The starting design was a 67-residue minibinder that laid a helix and three strands against an N-acetyltransferase from Paenibacillus. The structures and binding effects described here were all computed, and experiments might show something different.

Target sequence: MYVCRPATRDDFPIVAAFPQSEDELFFMFPSADYPLRAEQLEANARDRLFPTVVTDDAGAVAGYANIYGYTEGSHCSLGNVIVSPDHRGRGAARFLIETMIAKARDELRVPRLVLTCHHPNTRGMLFYDKLGFKPFGLKKITNRRGDVIVGILFEMHLHERI

Starting binder: MRAIRADPVLTARLASGRVFELVPDESDPDELLVAEDGRYRPFADLSPADKREVLDEILDRARAAAR

Residues numbered above 100 belong to the target, and the rest to the binder. On the binder's helix, L55, I58 and L59 covered a largely nonpolar surface around M125, P135 and L138. Further along, A62 and R63 met the target's helix, where R63 formed a salt bridge with D129. From the strands, V9, L10, P24 and L32 gathered around V148 and V150, while L22 joined the loop residue F43 against L138. D25 and D28, also in a loop, made backbone hydrogen bonds to K140.

Each variant was built on the incumbent, the best design up to that point, and compared with it.

## Variant 1: positions 58 and 62

I58→F + A62→I gave a predicted loss. I58 had lain against M125, L138 and I152, whereas F58 found no lasting contact, perhaps because a rigid ring fitted that space poorly. I62 kept T122 and L126 and added M125. Neither mutation was retained.

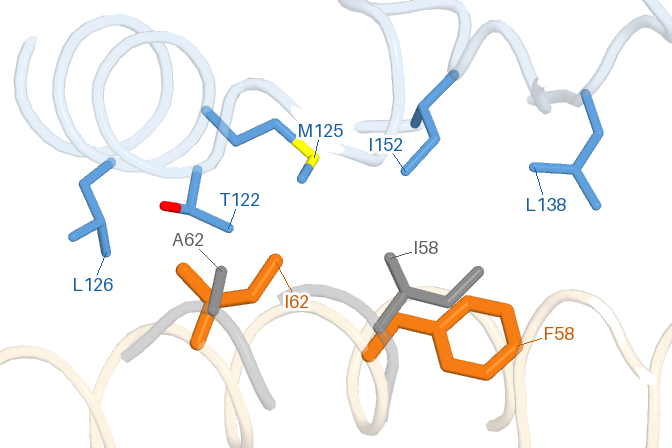
Binder mutations I58→F and A62→I near target T122, M125, L126, L138 and I152, with old side chains gray, new ones orange and target residues blue. The close-ups each come from a single predicted structure, whose polar contacts are dashed; some don't hold up in repeat predictions, and the text doesn't count them.

## Variant 2: positions 28 and 63

With D28→S + R63→Y, computed binding went up, and this became the incumbent. Y63 traded the salt bridge with D129 for a hydrogen bond and spread its ring across L126, D129 and K130. S28 kept the backbone hydrogen bond to K140, and nearby D30 gained one between its main chain and that of K140. Either the broader helix contact or the better-secured loop could have been responsible.

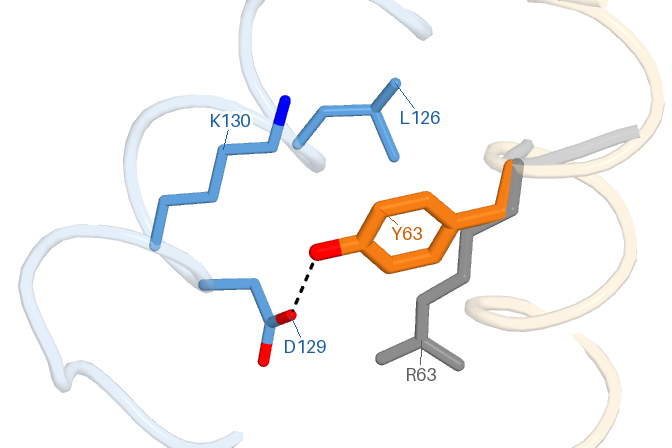
R63→Y beside target L126, D129 and K130.

## Variant 3: positions 30, 43 and 62

D30→F + F43→L + A62→I brought a large predicted loss. F30 preserved the main-chain bond to K140, but the smaller L43 let go of G137. I62 reached H119, while V9, L22 and L55 each shed a contact. Extra bulk at 62 may have shifted the binder, though the thinner cover at 43 was also a suspect.

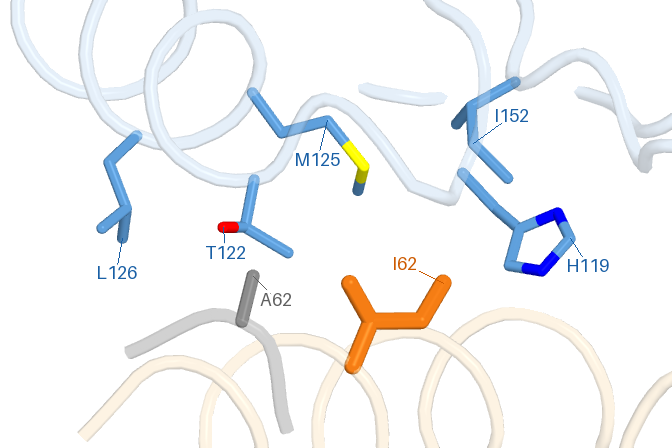
A62→I among target H119, T122, M125, L126 and I152.

## Variant 4: positions 55 and 66

Computed binding fell sharply with L55→A + A66→W. Leucine had spanned the target strand from P135 to L138, and alanine reached only P135. W66, near the binder's end, turned a glancing contact with L126 into a fuller one. The likeliest reading was that this peripheral addition could not repay the hydrophobic packing lost at 55.

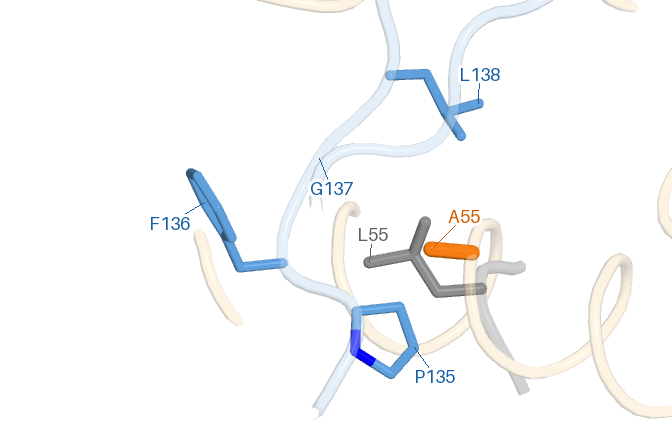
L55→A over target P135, F136, G137 and L138.

## Variant 5: positions 32 and 55

L32→A + L55→I produced a steep predicted loss, and the binder could no longer be placed reliably. L32 had rested on K139, K140 and V150, and L55 on P135 through L138. Shortening one side chain and moving the branch point of the other may have loosened two separate footholds.

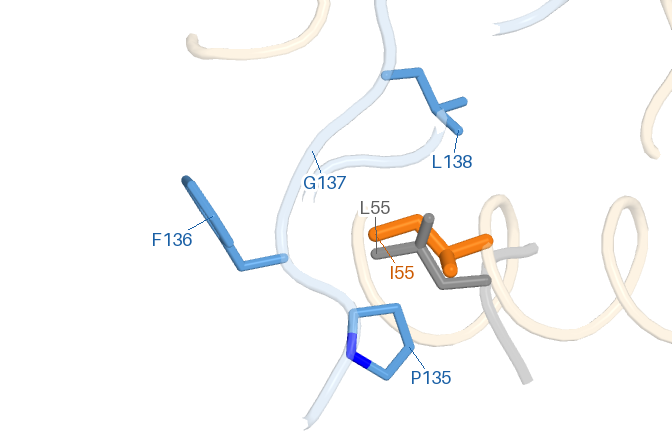
L55→I with the target strand from P135 to L138.

## Variant 6: positions 10 and 63

L10→F + Y63→R left computed binding essentially unchanged, so the incumbent stayed. F10 only grazed H119 and V150, which leucine had met more closely. R63 gave up K130 but restored the salt bridge to D129. Unless the two effects cancelled, arginine served about as well as tyrosine, raising the possibility that variant 2 owed its gain to S28.

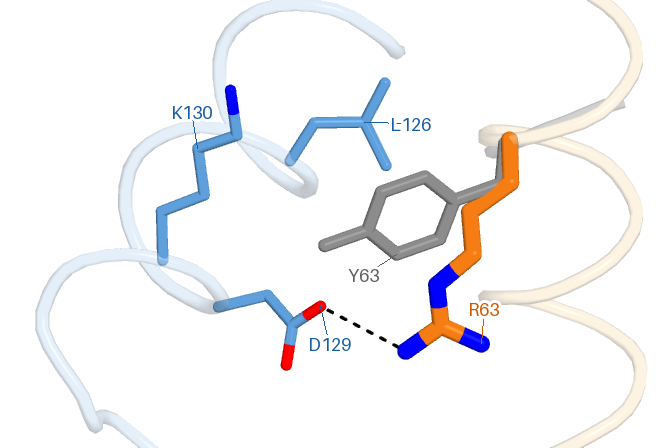
Y63→R facing target L126, D129 and K130.

## Variant 7: positions 31, 43 and 59

The predicted loss from E31→N + F43→L + L59→E was severe, and the binding geometry became uncertain. E31 had only brushed K140, but F43 had covered G137 and L138, and L59 had lain against M125 and D129. A glutamate at 59 would put negative charge beside an aspartate and a nonpolar surface, a plausible cause that this triple mutant could not establish.

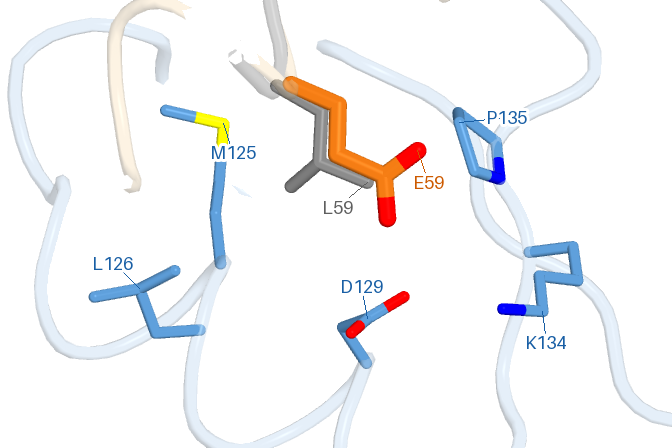
L59→E near target M125, L126, D129, K134 and P135.

## Variant 8: positions 55 and 62

For L55→W + A62→I, computed binding dropped heavily, and no dependable arrangement of the complex emerged. Both positions had faced the target directly, L55 at P135 through L138 and A62 at T122 and M125. Enlarging both may have held the binder's helix too far from the surface.

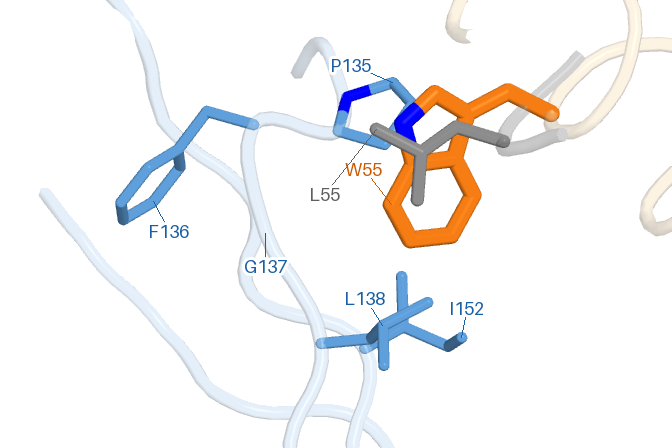
L55→W alongside target P135 through L138 and I152.

## Variant 9: positions 22 and 55

L22→M + L55→I resulted in a large predicted loss. The more flexible M22 lost hold of L138. I55 touched the same residues as leucine had, yet I58 parted from I152, and Y63 lost both K130 and its hydrogen bond to D129. Isoleucine branches close to the backbone and may have nudged the helix, although the change at 22 could equally have mattered.

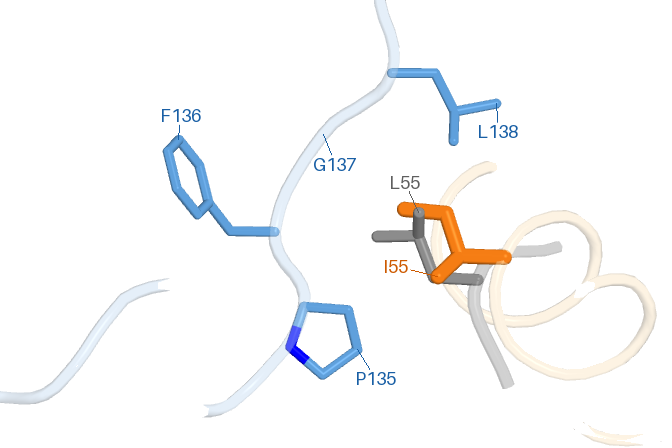
L55→I against target P135, F136, G137 and L138.

## Variant 10: positions 26 and 63

Computed binding went down with E26→W + Y63→D. In the loop, W26 found V148, where glutamate had merely skimmed K140. D63, however, retained only a faint contact with L126. Being short and acidic, it could neither span the target's helix nor donate a hydrogen bond to D129, and it may have been repelled by that residue.

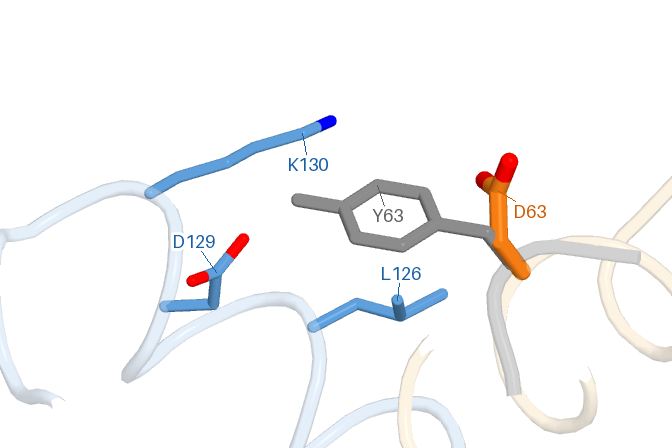
Y63→D opposite target L126, D129 and K130.

## Variant 11: positions 22, 31 and 62

L22→I + E31→R + A62→T yielded a predicted gain, and all three passed into the new incumbent. I22 stayed on L138, and R31 remained at the fringe of K140. T62 added L126 to the T122 and M125 contacts of alanine, though I58 slipped off I152 and L59 off M125. Threonine may have filled a shallow space without crowding it, but its contribution was not isolated.

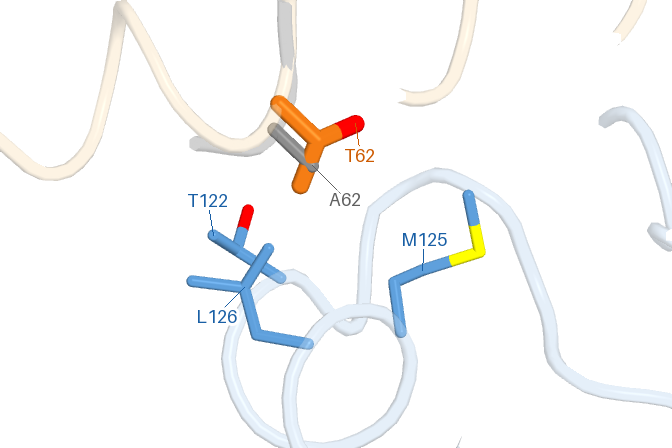
A62→T next to target T122, M125 and L126.

## Variant 12: positions 22, 31 and 32

With I22→Q + R31→Y + L32→K, computed binding fell a long way, and the binder's position was left in doubt. I22 and L32 had both supplied nonpolar cover for L138, while R31 had contributed little contact. Glutamine and lysine probably suited that surface badly, particularly as K32 would sit near the like charges of K139 and K140.

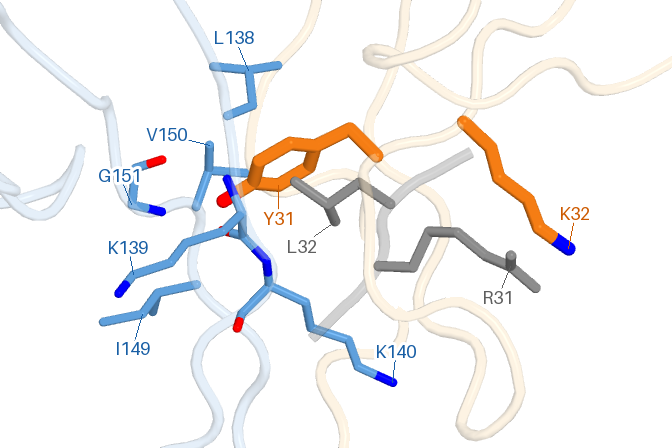
R31→Y and L32→K, with the variant overlaid on the earlier design's pose, near target L138, K139, K140 and I149 through G151.

## Variant 13: positions 55 and 63

A large predicted loss followed L55→T + Y63→F. The shorter, more polar T55 kept P135 and L138 but missed F136 and G137. F63 still met L126 and D129 and picked up M125, but it lost K130 and had no hydroxyl to bond with D129. Both changes removed interactions, so either could have been costly.

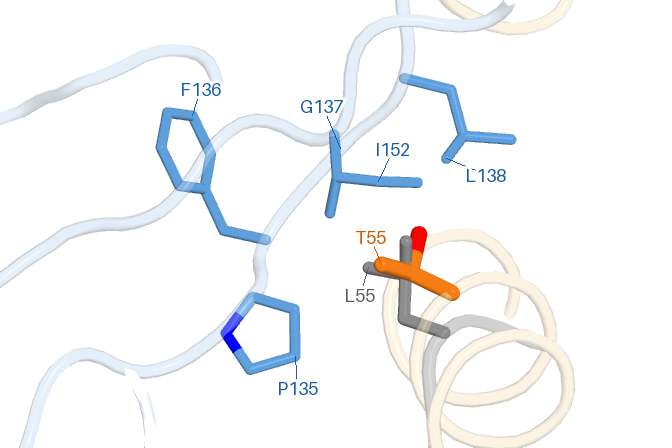
L55→T near target P135 through L138 and I152.

## Variant 14: positions 59 and 63

L59→Y + Y63→F lowered computed binding greatly. Y59 retained D129 and P135, added F154, and took over the hydrogen bond to D129 that F63 could no longer make. Meanwhile, position 63 lost K130 and T62 lost L126. Bonding to D129 from somewhere else was apparently not enough, perhaps because the larger ring at 59 disturbed the fit between the helices.

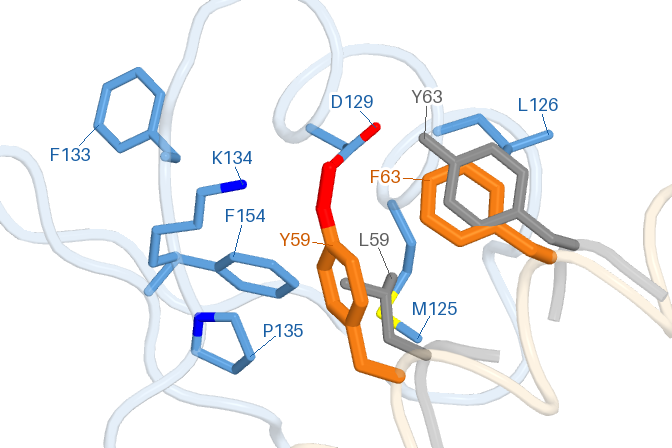
L59→Y and Y63→F amid target M125, L126, D129, F133, K134, P135 and F154.

## Variant 15: positions 29 and 62

P29→W + T62→W came with a major predicted loss. Position 29 stayed marginal to K140, although removing proline could have relaxed the loop. W62 reached H119 and I152 but abandoned L126, and Y63 came away from K130. As in the variants carrying I62, a bulky residue here went with a poorer prediction, suggesting limited room.

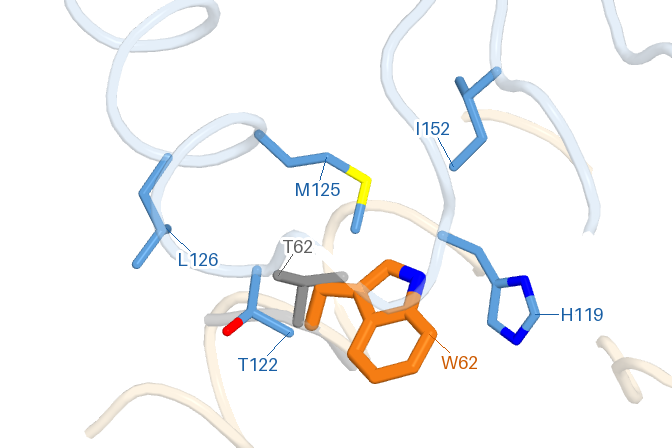
T62→W among target H119, T122, M125, L126 and I152.

## Variant 16: positions 31 and 66

Computed binding declined with R31→E + A66→G. Like arginine, E31 made only passing contact with K140, and G66 lost alanine's light touch on L126. The backbone hydrogen bonds from D25 and D30 to K140 also disappeared. Glycine may have frayed the end of the helix, or the charge reversal may have unsettled the loop, though earlier designs had made those bonds with E31 present.

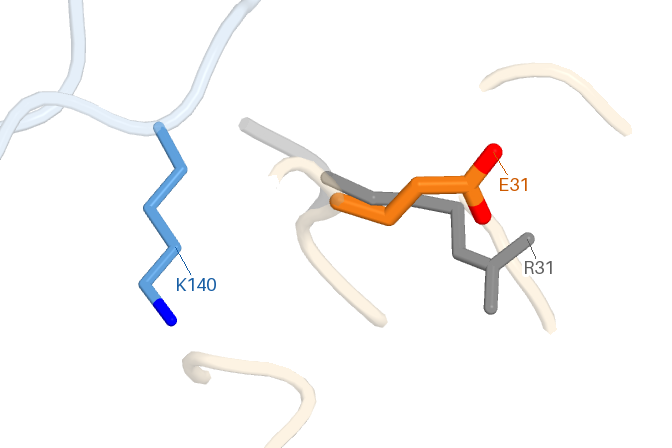
R31→E beside target K140.

## Variant 17: positions 9 and 32

V9→I + L32→V gave a predicted gain and replaced the incumbent. I9 kept I149 and V150 but not V148, and V32 kept L138, K139 and K140 but not V150. The contacts therefore did not explain the improvement. Valine favors strand conformations more than leucine does, so it may have steadied this part of the binder.

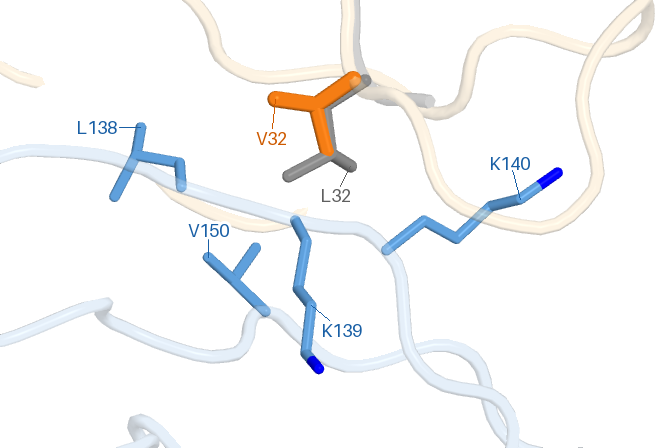
L32→V with target L138, K139, K140 and V150.

## Variant 18: positions 30 and 32

Under D30→V + V32→P, computed binding went down steeply. V30 maintained the main-chain bond to K140, but P32 lost its contact with that lysine, and P24 left V148. R52 gained a hydrogen bond to the backbone of P135. Proline lacks an amide hydrogen and restricts the backbone, so it plausibly distorted the binder's third strand.

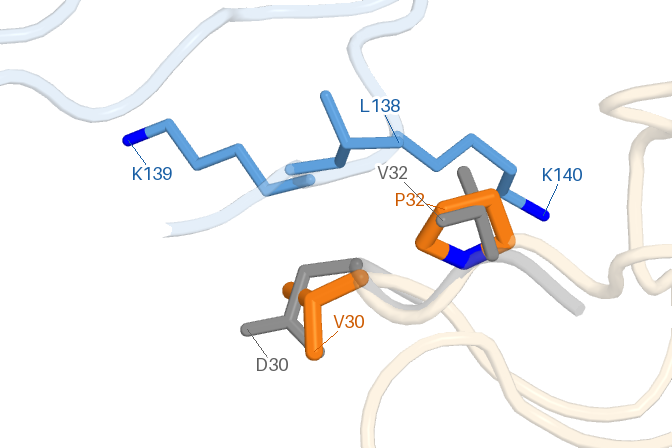
D30→V and V32→P along target L138, K139 and K140.

## Variant 19: positions 44 and 63

A44→D + Y63→R made no appreciable difference to computed binding and was not carried forward. Neither residue at loop position 44 engaged the target consistently. R63 again met L126 and formed a salt bridge with D129. Together with variant 6, this suggested that arginine and tyrosine were roughly interchangeable here.

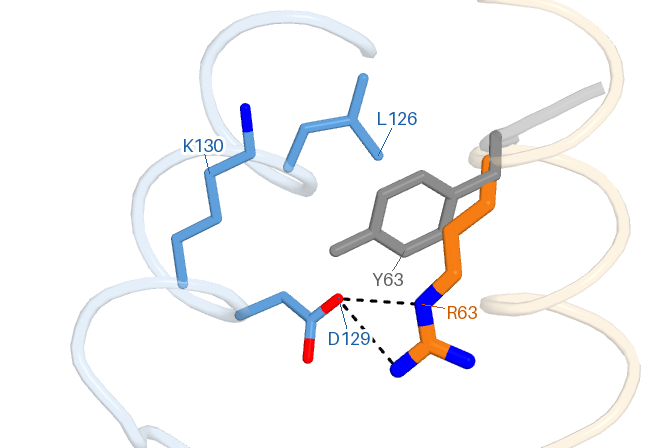
Y63→R near target L126, D129 and K130.

## The resulting design

The best design overall was variant 17, which carried V9→I + L22→I + D28→S + E31→R + L32→V + A62→T + R63→Y. It showed a large predicted gain over the start, and its interface was modelled with confidence.

Final binder: MRAIRADPILTARLASGRVFEIVPDESSPDRVLVAEDGRYRPFADLSPADKREVLDEILDRTYAAAR

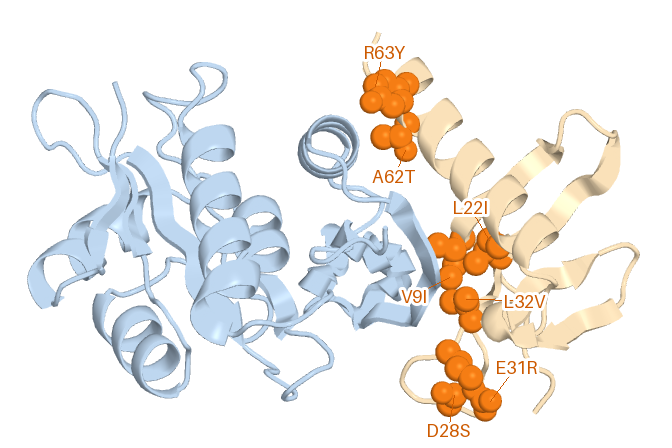
The final complex, with the target pale blue, the binder pale orange and side chains that differ from the start shown as orange spheres.

## What the target wants

Because mutations always came in combination, the preferences at single positions remain inferences. The predictions favored a closely fitted nonpolar cover over the target strand from P135 to L138, supplied by the binder's I22, V32, F43, L55 and I58, with L59 adjoining at P135 and D129. Leucine at 55 stood out, since every variant that replaced it showed a large predicted loss. I9, L10 and P24 extended the cover to V148 through V150.

Against the target's helix, the predictions favored a small residue such as threonine at 62. At 63 they favored tyrosine or arginine, both long enough to lie on L126 and able to donate a hydrogen bond to D129. At K140, the favored designs used backbone hydrogen bonds from the loop residues at 25, 28 and 30.

The changes to avoid, on these predictions, were bulky residues at 62, aromatic rings at 55, 58 or 59, acids facing D129, and a shorter side chain at 43. Polar substitutions over L138 and alanine or proline at 32 also accompanied large predicted losses. Modest changes that preserved the fit generally did better than large side chains that reached new target residues.